# Mutating a nanobody against a DinB family protein

A tryptophan set in an acidic loop is the most distinctive residue of this site on a DinB family protein from Acidobacteriota. Nearby, helices present aromatic and charged side chains, and another loop offers a hydrophobic proline, phenylalanine and leucine. The binder is a 122-residue nanobody, numbered sequentially rather than by an antibody scheme. All structures and binding effects here are computed predictions, not experimental findings.

Target sequence: MAADYFVCRLSAEILAAVGDRYSSAMNKTLRRLDSIHSKLVDTITPIEDSLFSRSPADEEWSIAEIVHHLYLVEERVIKELETELAKPPRSISFLRKFIPTSIVASRLLRVKAPKGVNPLNPPARAEIIANYAAVRLRLKELCSTHGGNRLKKVIFKHPFLGQIDGTATISFIGYHELRHYKQIREVIKKLGM

Starting nanobody: QVQLQESGGGLVQAGGSLRLSCAASGRGARNANMGWFRQAPGKEREFVAAVIWAFGITYNADSVKGRFTISRDNAKNTVSLQMNSLKPEDTAVYYCAASFGFFMREEDFDYWGQGTQVTVSS

In silico complex, binder last:
Amino acid sequence: MAADYFVCRLSAEILAAVGDRYSSAMNKTLRRLDSIHSKLVDTITPIEDSLFSRSPADEEWSIAEIVHHLYLVEERVIKELETELAKPPRSISFLRKFIPTSIVASRLLRVKAPKGVNPLNPPARAEIIANYAAVRLRLKELCSTHGGNRLKKVIFKHPFLGQIDGTATISFIGYHELRHYKQIREVIKKLGM
Amino acid sequence: QVQLQESGGGLVQAGGSLRLSCAASGRGARNANMGWFRQAPGKEREFVAAVIWAFGITYNADSVKGRFTISRDNAKNTVSLQMNSLKPEDTAVYYCAASFGFFMREEDFDYWGQGTQVTVSS
């Protein structure tokens, strides 16, 4: 029952983000991402290296692995957005003919999708924190460069959500980050901090 | 690395039920998005169902909606697929798969089990 309530609430928040109006939703999304990022950084910054890298159980991620995973996921989303931003704008619902003559980057990616975002062998704490900060700046610069209206014309097909645009995809970074922030707090509690 | 092991396949009459299980182990298995794909003879592998770790949201492909239910036991790191009202066209090798990304396209799943055969006789 408590787990069902959380799932329903998170699902409603995801659906609301998909339904938000584009440009005002982008500004709200970026403020949410900044708030979550700041809380997460403030929480992990005082954690010493030995605890930062300690797993609470054999098959569970340490804080180092969780934060490195957050970096890898955001980096992957940025790369997917950059790939689609190199293509002509698309609209939801109406089919278009095939995309105009391919750009080198999109042709390269059709055969060799990057591996997943499993945080194997994370680097040292200082690098993890630096990468996590740097990737957020890259996302914000991408959003500033292209703007919400252009990002709304980046379309991904999602098996569950149907067609989702680039601004909704950025919103998912925030929700994913919040869930992992809660996980970090669980790890902190398990390690007796 | 995440390792996946399916179980519960077999032969069943049309209209019957089966429950597939997938046990996940290895580093980070508890954080993986988990899903089921299937491949019928002579066909391309297709998505069946998934659960997203971060949100607990499940999704079923249209072809199995209302008949199949994916569920997850976080304590045991297992995902199950309850398959009801089975039809001969559900005959396939069913694969458990895992991903850590947002996108649920087939190429977003980096870890795969060996598969379990499901055969639905008319």
């Amino acid at each position: 029952m408590a787990a069902d309530y959380f799932v329903c609430r998170l699902s409603a928040e995801i659906l609301a983000a998909v339904g938000d109006r584009y440009s005002s939703a982008m500004n709200k999304t970026l403020r949410r991402l900044d708030s979550i990022h700041s809380k997460l950084v403030d929480t992990i910054t005082p954690i010493e290296d030995s605890l930062f890298s300690r797993s609470p159980a054999d098959e569970e991620w340490s804080i180092a692995e969780i934060v490195h995973h957050l970096y890898l996921v955001e980096e992957r989303v940025i790369k997917e957005l950059e790939t689609e931003l190199a293509k002509p704008p698309r609209s939801i619902s109406f089919l278009r003919k095939f995309i105009p003559t391919s750009i080198v980057a999109s042709r390269l990616l059709r055969v060799k999708a990057p591996k997943g975002v499993n945080p194997l062998n994370p680097p040292a704490r200082a690098e993890i924190i630096a990468n996590y900060a740097a990737v957020r700046l890259r996302l914000k610069e991408l959003c500033s460069t292209h703007g919400g209206n252009r990002l709304k014309k980046v379309i991904f097909k999602h098996p569950f959500l149907g067609q989702i645009d680039g601004t909704a995809t950025i919103s998912f970074i925030g929700y994913h980050e919040l869930r992992h922030y809660k996980q970090i707090r669980e790890v902190i509690k398990k390690l007796g901090m | 690395q995440v390792q996946l092991q399916e179980s519960g396949g077999g032969l069943v009459q049309a209209g019957g039920s089966l429950r597939l299980s997938c046990a996940a182990s290895g580093r980070g298995a508890r954080n993986a998005n988990m899903g089921w794909f299937r491949q019928a003879p002579g066909k391309e592998r297709e998505f069946v169902a998934a659960v997203i770790w971060a949100f607990g949201i499940t999704y079923n492909a249209d072809s199995v909606k209302g008949r199949f239910t994916i569920s997850r036991d976080n304590a045991k790191n297992t995902v199950s697929l309850q398959m009801n009202s089975l039809k001969p066209e559900d005959t396939a090798v069913y694969y458990c798969a895992a991903s850590f990304g947002f996108f649920m396209r087939e190429e977003d799943f980096d870890y795969w089990g060996q598969g379990t055969q499901v055969t639905v006789s008319s």

Each mutant is built from and compared with the incumbent, the best design so far. Mutated residues belong to the binder, and the partners they contact belong to the target.

## Ala54Leu + Phe100Trp

Ala54 in CDR2 rests against target Arg179, and Phe100 in CDR3 against Trp61, Val117 and Asn118. The model estimates that this pair diminishes binding.

Leu54 adds target His176 and His180, and Trp100 reaches Pro119 and Leu120. These gains do not explain the decline, but the binder's Asn31 loses its hydrogen bond to target Gln183, and its Trp53 loses contact with Arg179, which may outweigh them. The starting design stays.

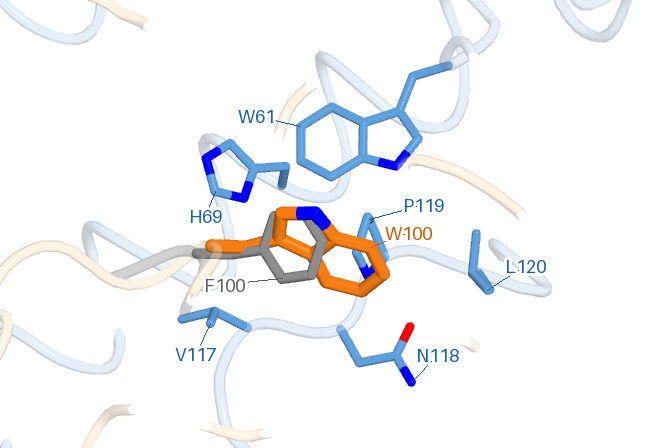
Phe100Trp near target Trp61, Val117 and Asn118, with the old side chain gray, the new one orange and target residues blue. These views use one predicted model apiece and draw its polar contacts as dashes; the discussion ignores those that don't recur across predictions.

## Arg27Lys + Gly28Ala + Tyr59Lys

In CDR1, Arg27 hydrogen-bonds to target Ser55 and the Asp58 backbone and forms a salt bridge with Glu65, while Gly28 pairs backbone to backbone with Glu59. Tyr59 in CDR2 covers target Pro159 and Phe160, hydrogen-bonding to the proline's backbone. This variant should bind less tightly than the incumbent.

Lys27 keeps the salt bridge but trades the Asp58 bond for one to Glu60. Ala28 keeps its pairing, and Lys59 loses its hydrogen bond. Lysine may be a poorer fit than arginine's branched head, though the effects cannot be separated.

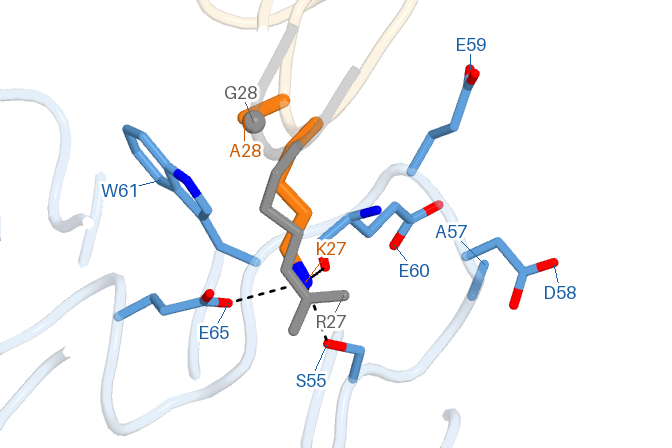
Arg27Lys and Gly28Ala beside target Ser55, Asp58, Glu59 and Glu65.

## Gly28Phe + Gly56Asp + Glu107Pro

Gly28 bonds to the backbone of target Glu59, whereas Gly56 in CDR2 and Glu107 in CDR3 have no steady partner. The binder bearing these mutations is predicted to stick far worse than the incumbent.

No reliable pose emerges, so contacts offer no explanation. Replacing glycines and adding proline both restrict the backbone, which could distort the loops.

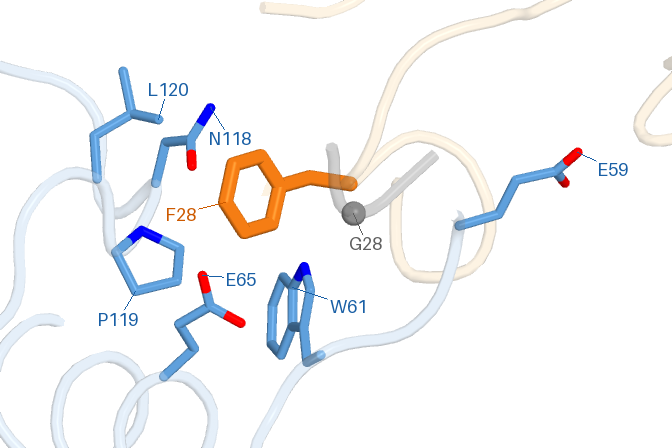
Gly28Phe with target Glu59, Trp61 and Glu65.

## Ala54Leu + Tyr59Gly

Ala54 touches target Arg179, and Tyr59 lies over Pro159 and Phe160. With the incumbent as the baseline, this pair raises predicted affinity and is carried forward.

Leu54 nestles against target Tyr175, His176 and Arg179, with a backbone hydrogen bond to the arginine. Gly59 only grazes Phe160, but the binder's Ile52 gains target Leu161. Leucine plausibly fills spare room along the helix, yet it also appears in the first mutant, so its value seems to depend on context.

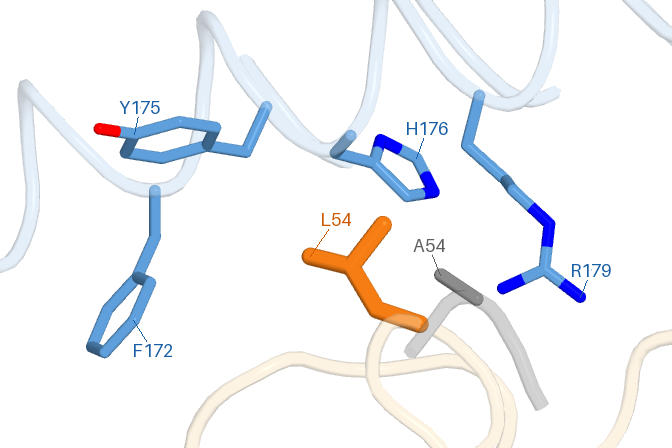
Ala54Leu against target Tyr175, His176 and Arg179.

## Ile52Val + Gly101Ser + Phe103Ile

Ile52 in CDR2 contacts target Phe160 and Leu161. In CDR3, Gly101 brushes Val117, and Phe103 sits among Val77, Glu80, Phe156 and Thr169. Introducing these mutations sharply decreases predicted affinity.

Val52 loses Leu161, and Ile103 abandons the whole pocket for target Arg76, to which Ser101 hydrogen-bonds. One polar contact probably cannot repay so much lost packing.

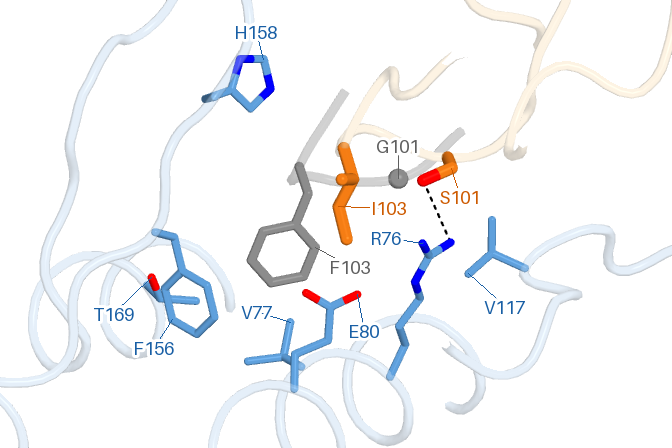
Phe103Ile and Gly101Ser near target Arg76, Val77, Glu80 and Phe156.

## Asn31Asp + Ala50Leu

Asn31 in CDR1 leans on target Trp61 and hydrogen-bonds to Gln183, while Ala50 in CDR2 touches Phe160. The pair yields a binder expected to grip less firmly than the incumbent.

Asp31 keeps both partners. Leu50 adds target Pro159, but the binder's framework Phe47 loses Pro159 and Phe160. The leucine may crowd its neighbor, or the new negative charge may sit poorly near the acidic loop.

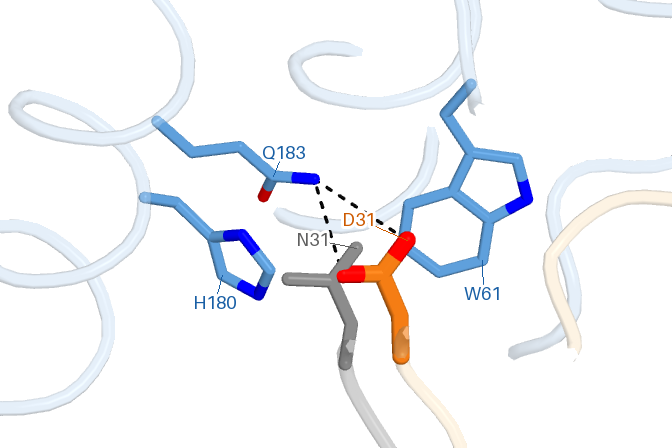
Asn31Asp with target Trp61, His180 and Gln183.

## Gly26Ser + Phe100Ser

The backbone of Gly26 in CDR1 hydrogen-bonds to target Glu59, and Phe100 covers Trp61, Val117 and Asn118. The model estimates that these mutations greatly diminish binding.

Ser26 loses the hydrogen bond, and Ser100 only skims target His69, Val73 and Val117. A small polar side chain probably leaves the surface beside Trp61 unfilled.

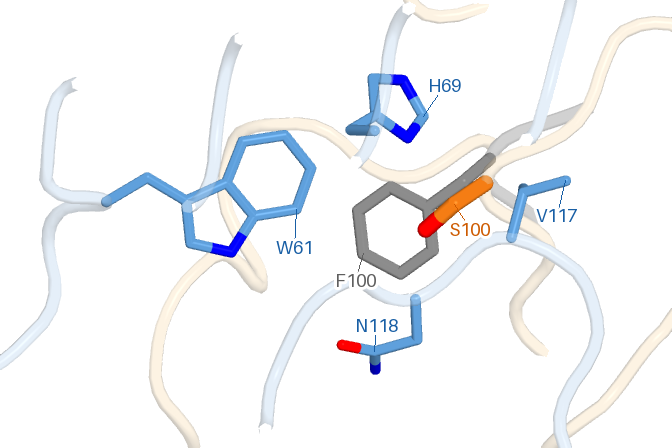
Phe100Ser near target Trp61, His69, Val117 and Asn118.

## Ile52Met + Phe100Trp + Tyr111His

Ile52 meets target Phe160 and Leu161, and Phe100 meets Trp61, Val117 and Asn118. Tyr111 in CDR3 rests on Asn118 and hydrogen-bonds to it. This variant should bind more tightly than the incumbent, and it takes over.

Trp100 keeps the same partners, Met52 keeps only Phe160, and His111 hardly reaches Asn118. The binder's Ile57 and Met104 both gain target Phe160. Closer enclosure of that ring, or tryptophan's broader face, may help, although Trp100 brought no net gain in the first mutant.

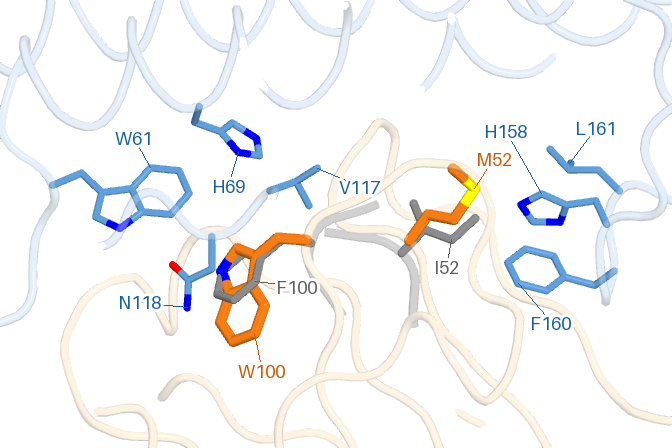
Phe100Trp and Ile52Met with target Trp61, Val117, Asn118 and Phe160.

## Gly26Pro + Phe102Leu

Gly26 bonds to target Glu59. Phe102 in CDR3 lies among His158, Leu161, Ile164, Thr169 and Phe172, with a backbone hydrogen bond to His158. The binder bearing this pair is predicted to stick worse than the incumbent.

Pro26, which has no amide hydrogen, loses the Glu59 bond. Leu102 shifts toward target Val73, Ile173 and His176, keeping Phe172 but releasing His158. Either lost anchor could be responsible.

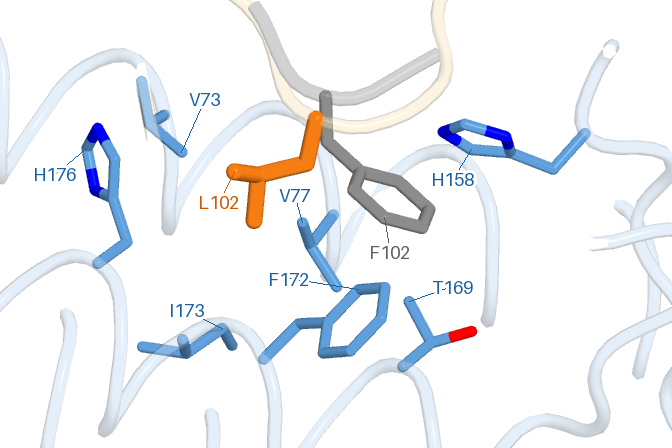
Phe102Leu among target Val73, His158, Phe172 and Ile173.

## Ala29Asn + Trp53Leu + Gly59Gln

Ala29 in CDR1 grazes target Glu59. Trp53 in CDR2 lies against Arg179 and His180, and Gly59 just reaches Phe160. Relative to the incumbent, these mutations lower predicted affinity.

Asn29 hydrogen-bonds to target Glu59 and Gln59 to the Pro159 backbone, but Leu53 makes only a backbone bond to Arg179. The flat indole probably suits arginine and histidine better, and exposed hydrogen bonds may compensate little because water competes for them.

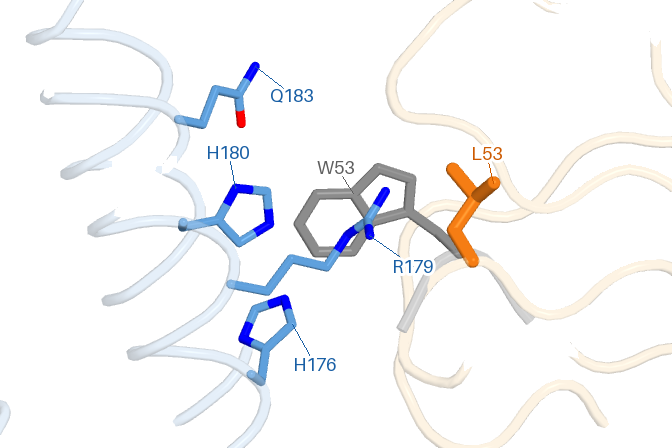
Trp53Leu beside target Arg179, His180 and Gln183.

## Leu54Ile + Phe55Pro + Arg105Lys

Leu54 contacts target Phe172, Tyr175, His176 and Arg179, and neighboring Phe55 contacts Leu10 and Tyr175. Arg105 in CDR3 forms a salt bridge with Glu80, close to the like-charged Arg76. Introducing these mutations greatly decreases predicted affinity.

Lys105 preserves the charge pairing, but Ile54 and Pro55 almost leave the helix. A beta-branched residue followed by proline may reshape the CDR2 tip.

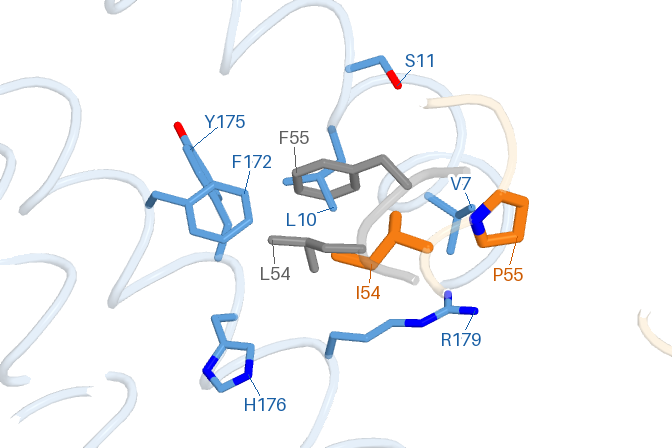
Leu54Ile and Phe55Pro near target Leu10, Phe172, Tyr175 and Arg179.

## Leu54Trp + Ile57Gln

Leu54 fits against the helix from target Phe172 to Arg179, and Ile57 in CDR2 touches Phe160. The pair yields a binder expected to grip less firmly than the incumbent.

Both new residues keep the same partners, so contacts do not explain the result. Tryptophan may be too bulky, or glutamine too polar for Phe160.

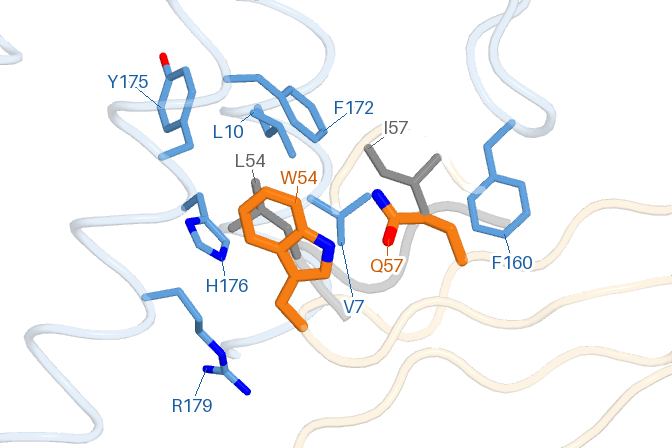
Leu54Trp and Ile57Gln with target Phe160, Phe172, Tyr175 and Arg179.

## Arg27Tyr + Phe102Tyr

Arg27 links target Ser55, Asp58 and Glu65, while Phe102 occupies the hydrophobic patch between His158 and Phe172. The model estimates a large loss of binding.

Tyr27 spreads over the acidic loop and hydrogen-bonds to Glu65 and the Glu60 backbone, but cannot form a salt bridge. Tyr102 loses target Leu161 and Ile164. The missing charge and a hydroxyl in nonpolar surroundings are both plausible costs.

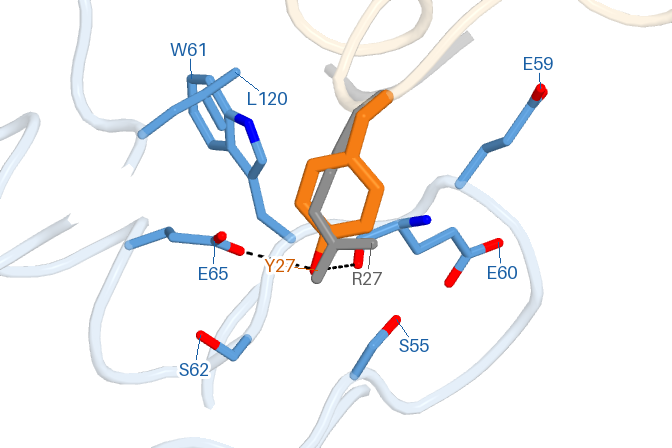
Arg27Tyr with target Ser55, Glu60, Trp61 and Glu65.

## Ser99Asp + Glu107His

Neither Ser99 nor Glu107, both in CDR3, contacts the target steadily. This variant should bind more tightly than the incumbent, and both mutations are kept.

Asp99 still has no partner, and His107 merely brushes target Arg76 and Pro114. The binder's Leu54 regains a backbone bond to target Arg179. Direct contacts explain little, so the effect may come through loop shape or charge distribution.

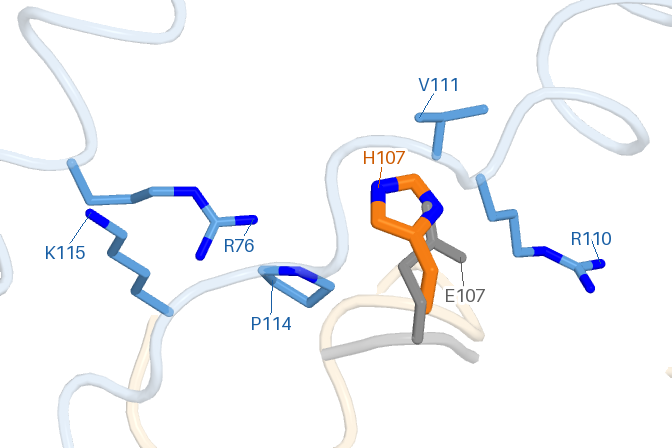
Glu107His near target Arg76 and Pro114.

## Arg27Leu + Leu54Asn

Arg27 holds target Ser55, Asp58, Glu59 and Glu65. Leu54 lies on Tyr175 and His176 and bonds to Arg179. The binder bearing this pair is predicted to stick far worse than the incumbent.

Leu27 touches the acidic loop without any polar bonds. Asn54 keeps only the backbone bond, and the binder's Trp53 loses target Arg179 and His180. Both sites appear mismatched, with a hydrocarbon facing acids and an amide facing rings.

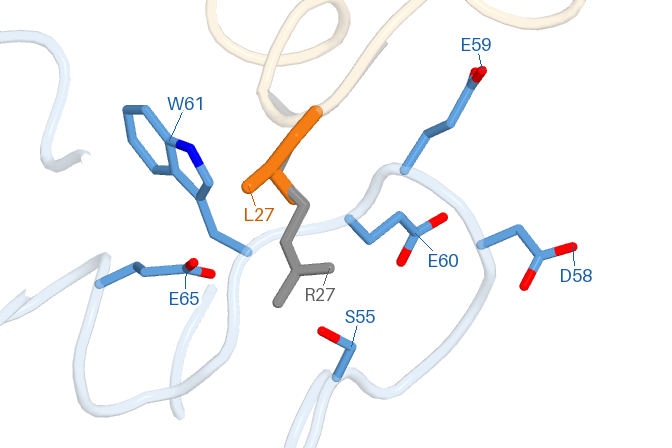
Arg27Leu beside target Ser55, Asp58, Glu59 and Glu65.

## Asn31Gly + Trp53Asp

Asn31 engages target Trp61 and Gln183, while Trp53 covers Arg179 and His180. Measured against the incumbent in the model, this pair lowers affinity.

Gly31 loses both partners, and Asp53 exchanges packing for a salt bridge with Arg179. Complementary charge apparently cannot make up for the missing ring and amide together.

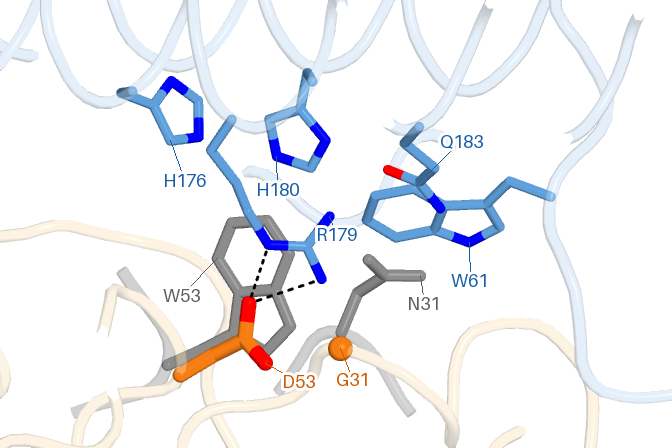
Trp53Asp and Asn31Gly with target Trp61, Arg179, His180 and Gln183.

## Ala29Ser + Phe55Leu

Ala29 skims target Glu59, and Phe55 rests on Phe172 and Tyr175. Introducing this pair leaves predicted affinity about unchanged, and the incumbent stays.

Ser29 remains peripheral, Leu55 moves to target Leu161, and the binder's Arg30 gains a salt bridge with target Glu59. The new contacts may offset those lost.

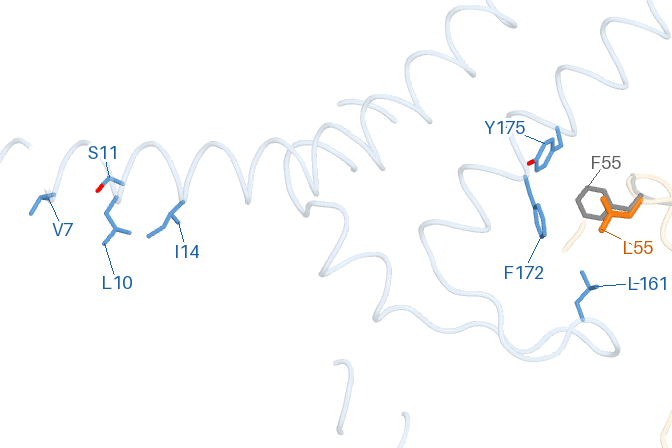
Phe55Leu near target Leu161, Phe172 and Tyr175.

## The resulting design

The best design carries Ile52Met + Ala54Leu + Tyr59Gly + Ser99Asp + Phe100Trp + Glu107His + Tyr111His. It is predicted to bind far better than the start, with a confidently modelled interface.

Final nanobody: QVQLQESGGGLVQAGGSLRLSCAASGRGARNANMGWFRQAPGKEREFVAAVMWLFGITGNADSVKGRFTISRDNAKNTVSLQMNSLKPEDTAVYYCAADWGFFMREHDFDHWGQGTQVTVSS

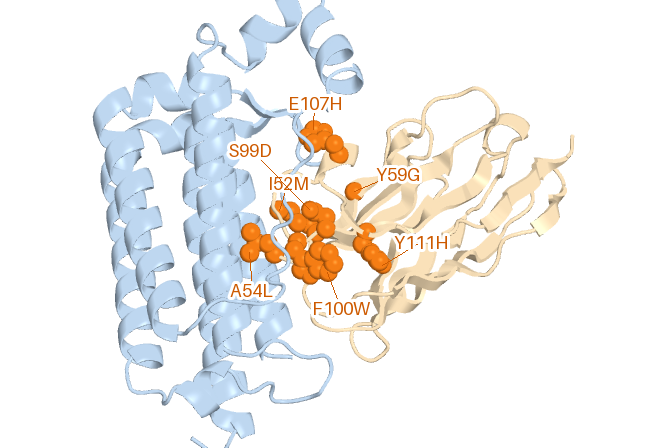
The final complex, with the target pale blue, the binder pale orange and side chains that differ from the start as orange spheres.

## What this target wants

Because every mutant combines mutations, these preferences are inferences. At the target's acidic loop, the predictions favor binder Arg27, glycines at 26 and 28 for backbone bonding, and Asn31 bridging target Trp61 and Gln183. Binder position 100 needs a large aromatic side chain beside Trp61.

Along the helix bearing target Tyr175 and Arg179, they favor binder Trp53, Leu54 and a sizeable hydrophobic residue at 55. The binder's Phe102 and Phe103 fill the surface around target Val77, Phe156 and Phe172, while its Arg105 and Asp108 pair with target Glu80 and Arg76. Target Phe160 suits a nonpolar surround from binder Phe47, Ile57 and Met104, and glycine suffices at 59.

The predictions discourage removing the charge at 27, shrinking the aromatics at 53, 100, 102 and 103, putting proline into the contact loops, and trading broad packing for isolated polar bonds.